The surface this nanobody covers is mostly helical, with a short loop alongside, and it mixes aromatic and methionine side chains with polar ones. It belongs to a winged helix-turn-helix transcriptional regulator from Acidobacteriaceae. All structures and changes in binding described here come from a computational model that evaluates predicted interfaces, and none is measured.

The target sequence: MTALPELPCACMSARRLARILTRLYAEEMVGHMEPAQFGLLQMMEHMPLCTQAGLAHALCMDKTTVSRDIAVMKKRGWVEGGRGGLRVTPIGRRLLADTMPHWQRAQKRLRKALGDDGWQALFAAMRAVSYEASA

The starting nanobody, numbered sequentially along its chain: QVQLQESGGGLVQPGGSLRLSCAASGDVSSIVGVGWYRQSPGKQRELVATILSGYGPDHVYSVKGRFTISRENAKNAWYLQMNSLKPEDTGVYYCHAFDTDWTSSWGQGTQVTVSS

Predicted starting complex, target first:
Amino acid sequence: MTALPELPCACMSARRLARILTRLYAEEMVGHMEPAQFGLLQMMEHMPLCTQAGLAHALCMDKTTVSRDIAVMKKRGWVEGGRGGLRVTPIGRRLLADTMPHWQRAQKRLRKALGDDGWQALFAAMRAVSYEASA
Amino acid sequence: QVQLQESGGGLVQPGGSLRLSCAASGDVSSIVGVGWYRQSPGKQRELVATILSGYGPDHVYSVKGRFTISRENAKNAWYLQMNSLKPEDTGVYYCHAFDTDWTSSWGQGTQVTVSS
Repeated sequence: MTALPELPCACMSARRLARILTRLYAEEMVGHMEPAQFGLLQMMEHMPLCTQAGLAHALCMDKTTVSRDIAVMKKRGWVEGGRGGLRVTPIGRRLLADTMPHWQRAQKRLRKALGDDGWQALFAAMRAVSYEASA
Repeated sequence: QVQLQESGGGLVQPGGSLRLSCAASGDVSSIVGVGWYRQSPGKQRELVATILSGYGPDHVYSVKGRFTISRENAKNAWYLQMNSLKPEDTGVYYCHAFDTDWTSSWGQGTQVTVSS
């Protein structure tokens, strides 16, 4: 495969990276769930973001996209809503467990491709950009 | 691998205060979020407060305004300040942490008893 050309714009480069990573994870997770759905379910399991608006804010996602993803997961029985907010159902937890090994393979592929230094640099860059955005 | 140890529980009168501590050891640098949960007799474990670190300033959430979660500057200890305690706050309080791989670790719990 021919190497991708270097892009002079950080914004365009970051957008391309996001698409490349999404494909990597989606390839490994074929037949289970989409990477965005996995991320939302894990957020619900580990974080007290009780509303769709809260999830959209925390993930910097478009509210319409989050609403659509939540509606699909509710229809499939993975997520339920209540006065205390969104939560993952027993069916959803089972699917998370089934999907986890496939997600982990994508994680391992990315870590191998970046190496230890690249992995640390990726998260350091994300932290730095997040600090600038919140200031 | 992260190990968690809670402390600071005990018997307290209604209206009193307690400060719970959660000490972490092992791969502490991988921790992304910490939460406090409680389990009352005959009930399921429920979230009390959480603090998320890793992307800019800490994000703090508490279910009740009487409870405040905070993080030690060295990033290996977390606290739950509980004020104006009521009998319904009685239960076992657990510290929970998760890392960059969504792996959870739980402490053994510390008993809080609020009675006159």

At the start, the binder's CDR3 sets Trp102 against target Gln42, Met43, His46 and Trp103, while its Phe98 rests on target His46 and its Asp101 hydrogen-bonds to target Gln107. In CDR2, Leu52 meets the target's Met47, Tyr55 its Met126 and Arg127, and Pro57 its Ser134. The binder's framework Leu47 lies against target Pro48. Each round edits the binder and is compared with the best design so far.

What happens in round one, when S29W puts a large aromatic ring into CDR1?

Result: The edit is predicted to boost binding greatly. Serine makes no lasting contact here, whereas tryptophan lies against target Trp119, Gln120 and Phe123 and forms a backbone hydrogen bond with target Arg127. Binder Thr100 also gains a backbone hydrogen bond with target Gln107. The broad ring probably helps by covering an aromatic patch that serine cannot reach. S29W is carried forward.

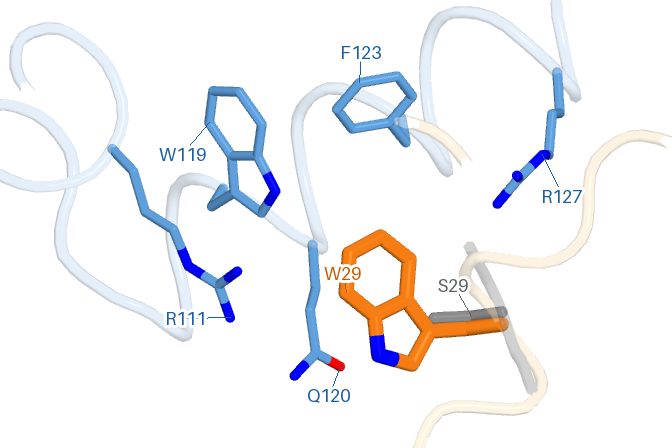
S29W near target Trp119, Gln120, Phe123 and Arg127, with the old binder laid onto the new pose, the old side chain in gray, the new one in orange and target residues in blue. Throughout, dashed lines are the polar contacts of just the one model drawn; a bond that most other predictions lack is treated as absent in the text.

Does it matter where a side chain branches, as with I51L in CDR2?

Result: Predicted binding is essentially unchanged. Neither isoleucine nor leucine stays in touch with the target, so exchanging these similar hydrophobic residues seems to leave the interface alone. The binder keeps Ile51.

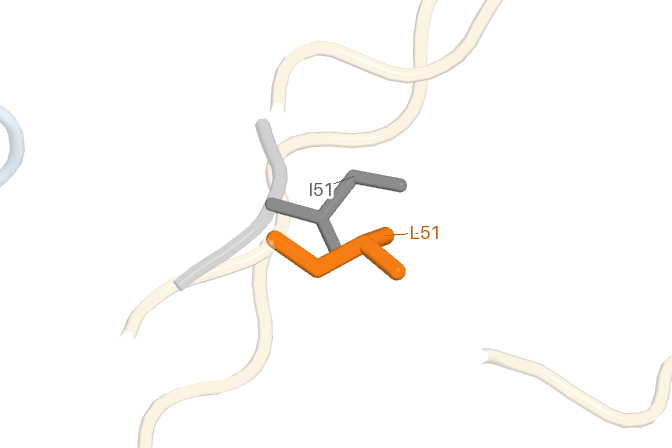
I51L, with no target residue close enough to be drawn.

How does CDR3 respond to the proline of D101P?

Result: This substitution is predicted to diminish binding sharply. Aspartate hydrogen-bonds to target Gln107, but with proline the model cannot place the binder reliably, so no new contacts can be described. Proline lacks the carboxylate and restricts the backbone, and either could unsettle the loop. Asp101 stays.

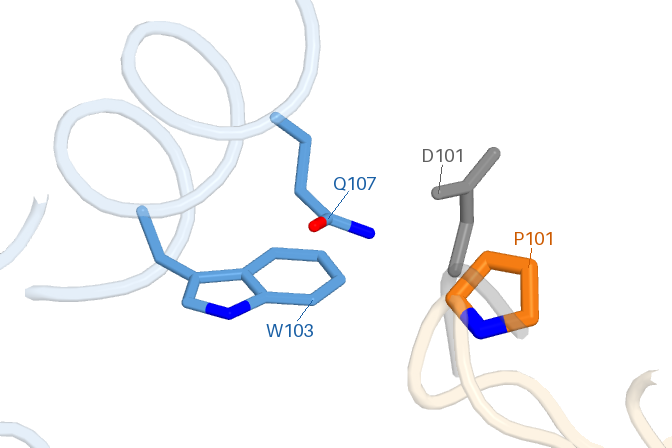
D101P beside target Trp103 and Gln107.

And if the same position takes an aromatic ring, with D101F?

Result: Phenylalanine is predicted to diminish binding. It reaches target Gln104, Gln107, Lys108, Arg111 and Trp119 and makes a backbone hydrogen bond with Gln104, but the hydrogen bond to Gln107 is gone. Although the binder's Tyr55 and Trp102 find additional contacts, its Trp29 leaves target Phe123, its Tyr61 leaves target Leu49 and its Trp102 leaves target Met43. The new packing apparently fails to repay those losses, and the edit is dropped.

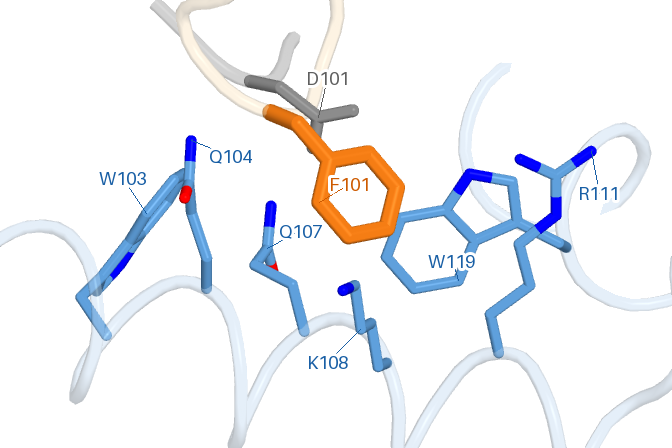
D101F among target Trp103, Gln104, Gln107, Lys108, Arg111 and Trp119.

What comes of F98M, which trades a CDR3 ring for a flexible hydrophobic chain?

Result: The trade is predicted to diminish binding. Phenylalanine rests against target His46, while methionine only grazes it, and a new contact between binder Tyr55 and target Met126 does not compensate. A flat ring probably suits the histidine better. Phe98 is retained.

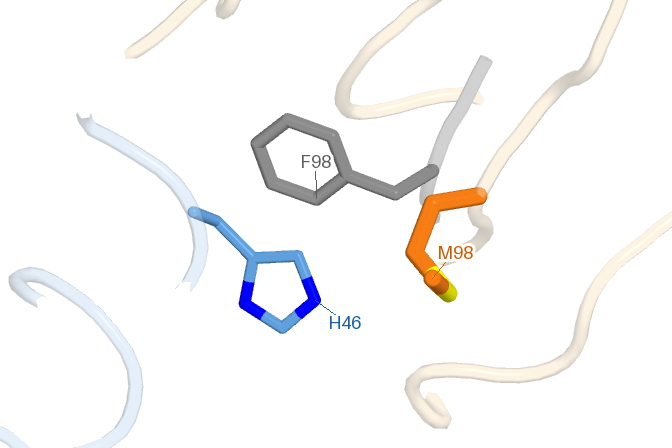
F98M next to target His46.

Back at binder position 101, what does the neutral amide of D101Q do?

Result: Glutamine is predicted to diminish binding. It brushes target Met100, Trp103, Gln107 and Trp119 without reproducing aspartate's hydrogen bond. Binder Leu52 gains target Ala58, while binder Tyr61 loses target Leu49. All three replacements tried here fare worse than aspartate, suggesting that its short, charged side chain is particularly well placed for target Gln107. Asp101 remains.

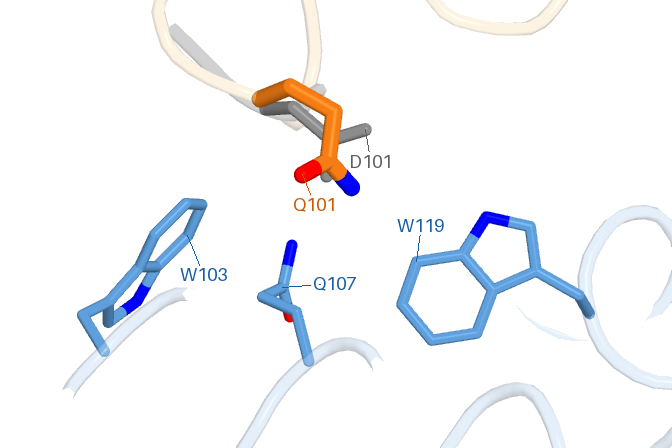
D101Q near target Trp103, Gln107 and Trp119.

How does a small polar residue fare in CDR3, with F98S?

Result: F98S is predicted to diminish binding severely. Serine makes only glancing contact with target His46, where phenylalanine sits firmly. The binder's Trp29 also loses target Phe123, and its Tyr61 loses target Leu49. The order of phenylalanine, then methionine, then serine suggests that hydrophobic bulk helps seat the binder and that a ring does it best. The edit is discarded.

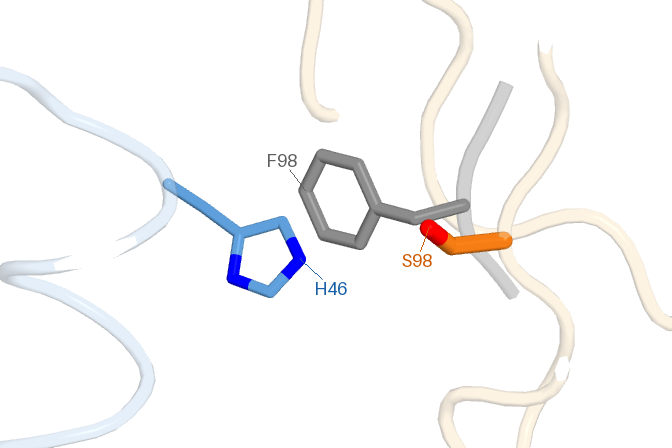
F98S next to target His46.

What if CDR1 carries a negative charge, through W29D?

Result: The charge swap is predicted to diminish binding greatly. Tryptophan's packing against target Trp119, Gln120 and Phe123 disappears, as does the backbone hydrogen bond with target Arg127, and aspartate holds no contact despite that nearby positive charge. Binder Thr100 loses target Phe123 too, though binder Tyr55 picks up target Met126. This patch appears to want nonpolar cover, and Trp29 stays.

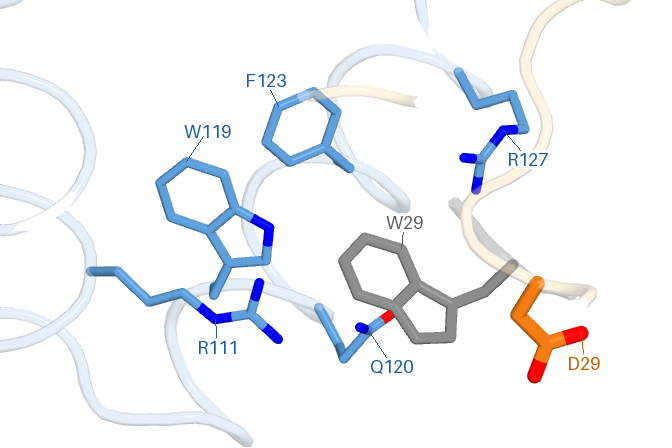
W29D with target Arg111, Trp119, Gln120, Phe123 and Arg127.

What follows when I31D in CDR1 and H59Y in CDR2 are made together?

Result: The pair is predicted to diminish binding substantially. Ile31 has only a faint contact with target Arg127, and aspartate has no lasting one. His59 lies against target His57, whereas tyrosine skims target Pro48 and Leu49. The whole binder shifts, gaining contacts with target His46, Pro48 and Ala58 but pulling its Trp29 off target Phe123 and Arg127 and its Leu52 off target Met47. That displacement may explain the loss, though neither edit can be blamed alone. Both are dropped.

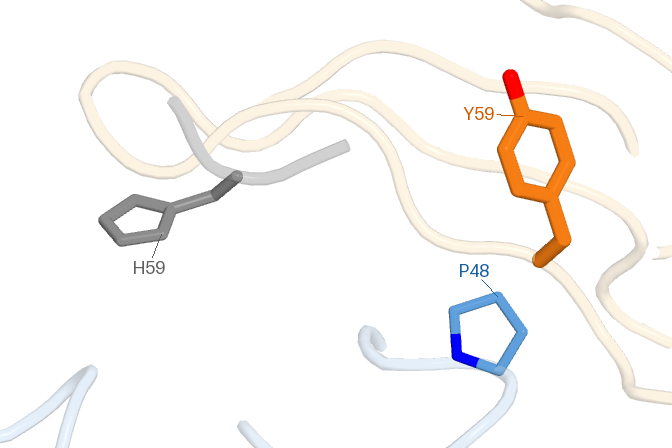
H59Y near target Pro48, with the old binder laid onto the new pose.

What about changing only binder position 31, with I31M?

Result: The model predicts about the same binding as before. Methionine, like isoleucine, hardly reaches target Arg127. Binder Gly54 gains a backbone hydrogen bond with that arginine and binder Tyr55 meets target Met126, yet these additions bring no clear benefit. Ile31 is kept.

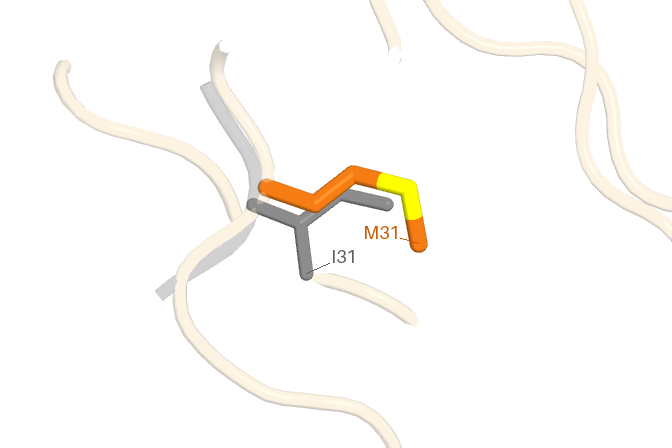
I31M, with no target residue near enough to be shown.

Now consider T100I in CDR3: what does replacing a hydroxyl with hydrocarbon do?

Result: Isoleucine is predicted to boost binding. It preserves threonine's backbone hydrogen bond with target Gln107 and its packing on target Phe123, and adds target Trp119. Both residues branch near the backbone, so isoleucine plausibly maintains the loop's shape while offering more nonpolar surface to the aromatic pair. T100I joins S29W in the best design so far.

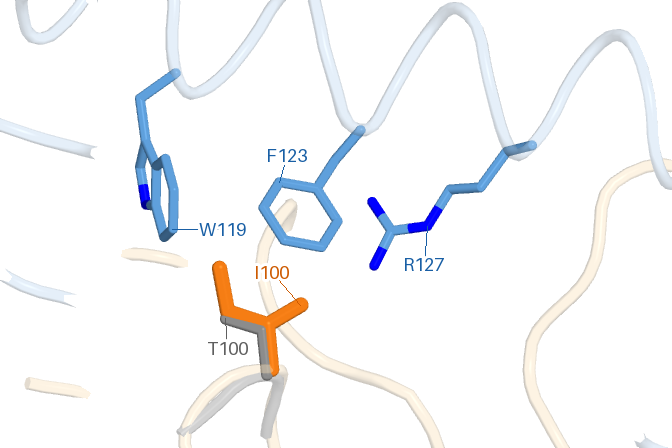
T100I beside target Trp119, Phe123 and Arg127.

What happens when that position becomes proline, in I100P?

Result: Proline is predicted to diminish binding steeply. The backbone hydrogen bond with target Gln107 and the contact with target Phe123 survive, but target Trp119 is lost. Binder Asp101 even gains a salt bridge with target Arg111. The contacts do not fully explain so large a drop, and backbone strain may contribute. Ile100 stays.

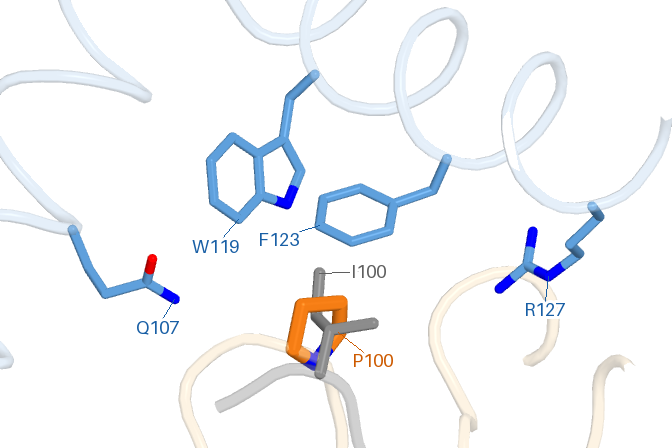
I100P with target Gln107, Trp119, Phe123 and Arg127.

How does a small, uncharged residue do in CDR1, with W29T?

Result: Here the edit is predicted to diminish binding by a wide margin. In the best design so far, Trp29 covers target Gln120 and Phe123 and has a backbone hydrogen bond with target Arg127. Threonine keeps none of this, and binder Ile100 loses target Trp119. Serine, aspartate and threonine all fall far short, which points to the missing ring more than to charge. Trp29 is retained.

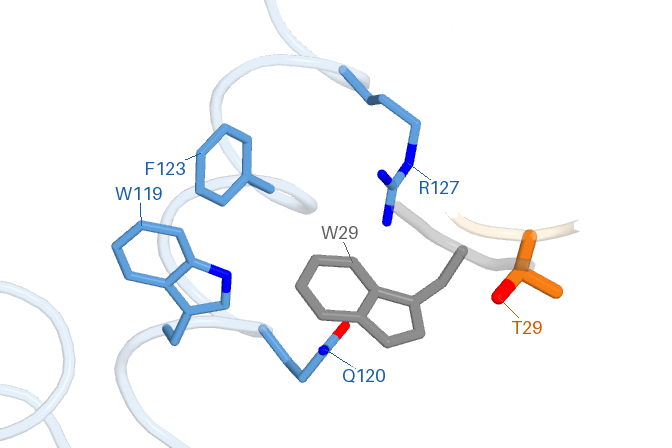
W29T near target Trp119, Gln120, Phe123 and Arg127.

What do two amides bring to CDR2, with T50N and H59Q together?

Result: Together they are predicted to boost binding. Asn50 reaches target Met47, where threonine has no regular contact. Gln59 keeps histidine's contact with target His57, adds target Ala58, and hydrogen-bonds to the backbone of target Gly54 and Ala58. Binder Leu52 gains target Met43 as well. A flexible amide is well suited to exposed backbone groups, but neither edit is tested alone, so the credit belongs to the pair. Both are carried forward.

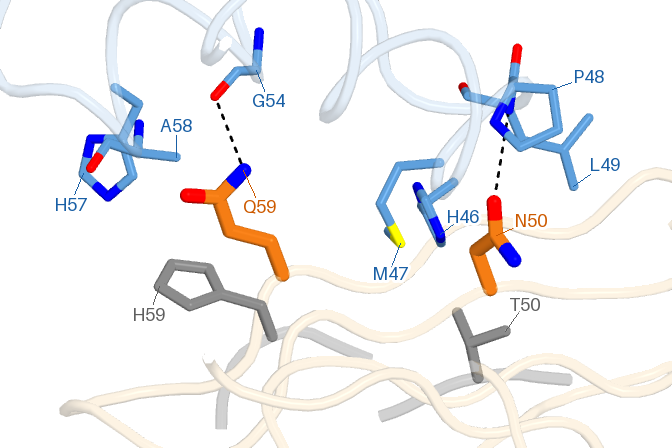
H59Q and T50N near target His46, Met47, Pro48, Leu49, Gly54, His57 and Ala58.

And what does L52S do, putting a small hydroxyl side chain into the same loop?

Result: The smaller residue is predicted to diminish binding. Leucine nestles against target Met43 and Met47, and serine holds neither. Binder Gln59 also loses its hydrogen bonds to the backbone of target Gly54 and Ala58, along with its packing on Ala58. Leucine therefore seems both to cover the methionines and to steady CDR2, and it is kept.

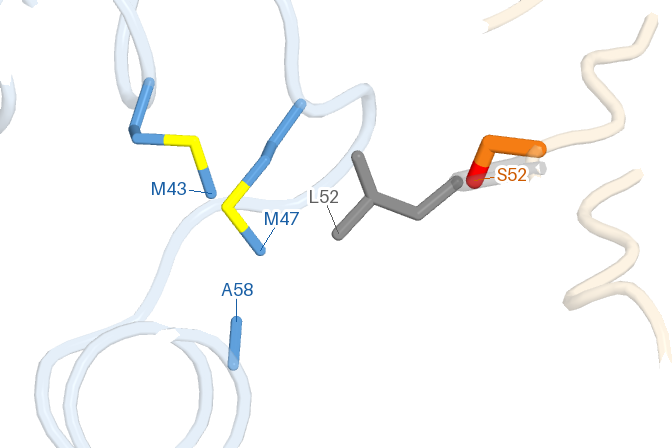
L52S near target Met43, Met47 and Ala58.

The best design overall carries S29W, T50N, H59Q and T100I. Its interface is modelled with confidence, and it is predicted to bind far better than the starting nanobody.

Its sequence: QVQLQESGGGLVQPGGSLRLSCAASGDVWSIVGVGWYRQSPGKQRELVANILSGYGPDQVYSVKGRFTISRENAKNAWYLQMNSLKPEDTGVYYCHAFDIDWTSSWGQGTQVTVSS

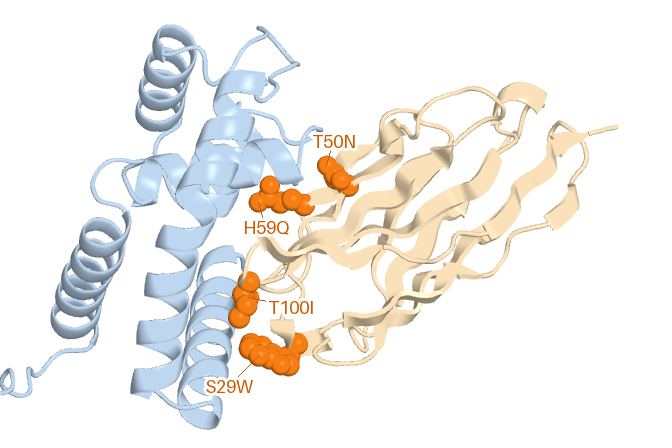
The whole final complex, with the target in pale blue, the binder in pale orange and the side chains that differ from the start as orange spheres.

So what does this target want from a binder? The predictions favor nonpolar cover for the patch around target Trp119 and Phe123, supplied by tryptophan at binder position 29 and isoleucine at 100. Around target Met43, His46 and Met47, they favor an aromatic ring at binder position 98 and leucine at 52. The binder's Trp102 sits there too, though it is never varied.

Among polar contacts, the predictions favor aspartate at binder position 101 for target Gln107, and the pairing of binder Asn50 and Gln59, which reach target Met47 and the backbone of target Gly54 and Ala58 respectively. Binder positions 31 and 51 tolerate the conservative hydrophobic swaps tried, without benefit. The predictions argue against small polar residues at binder positions 29, 52 and 98, proline at 100 or 101, and the combination of I31D and H59Y. They also warn against edits that add contacts while pulling the binder's existing anchors away from the target.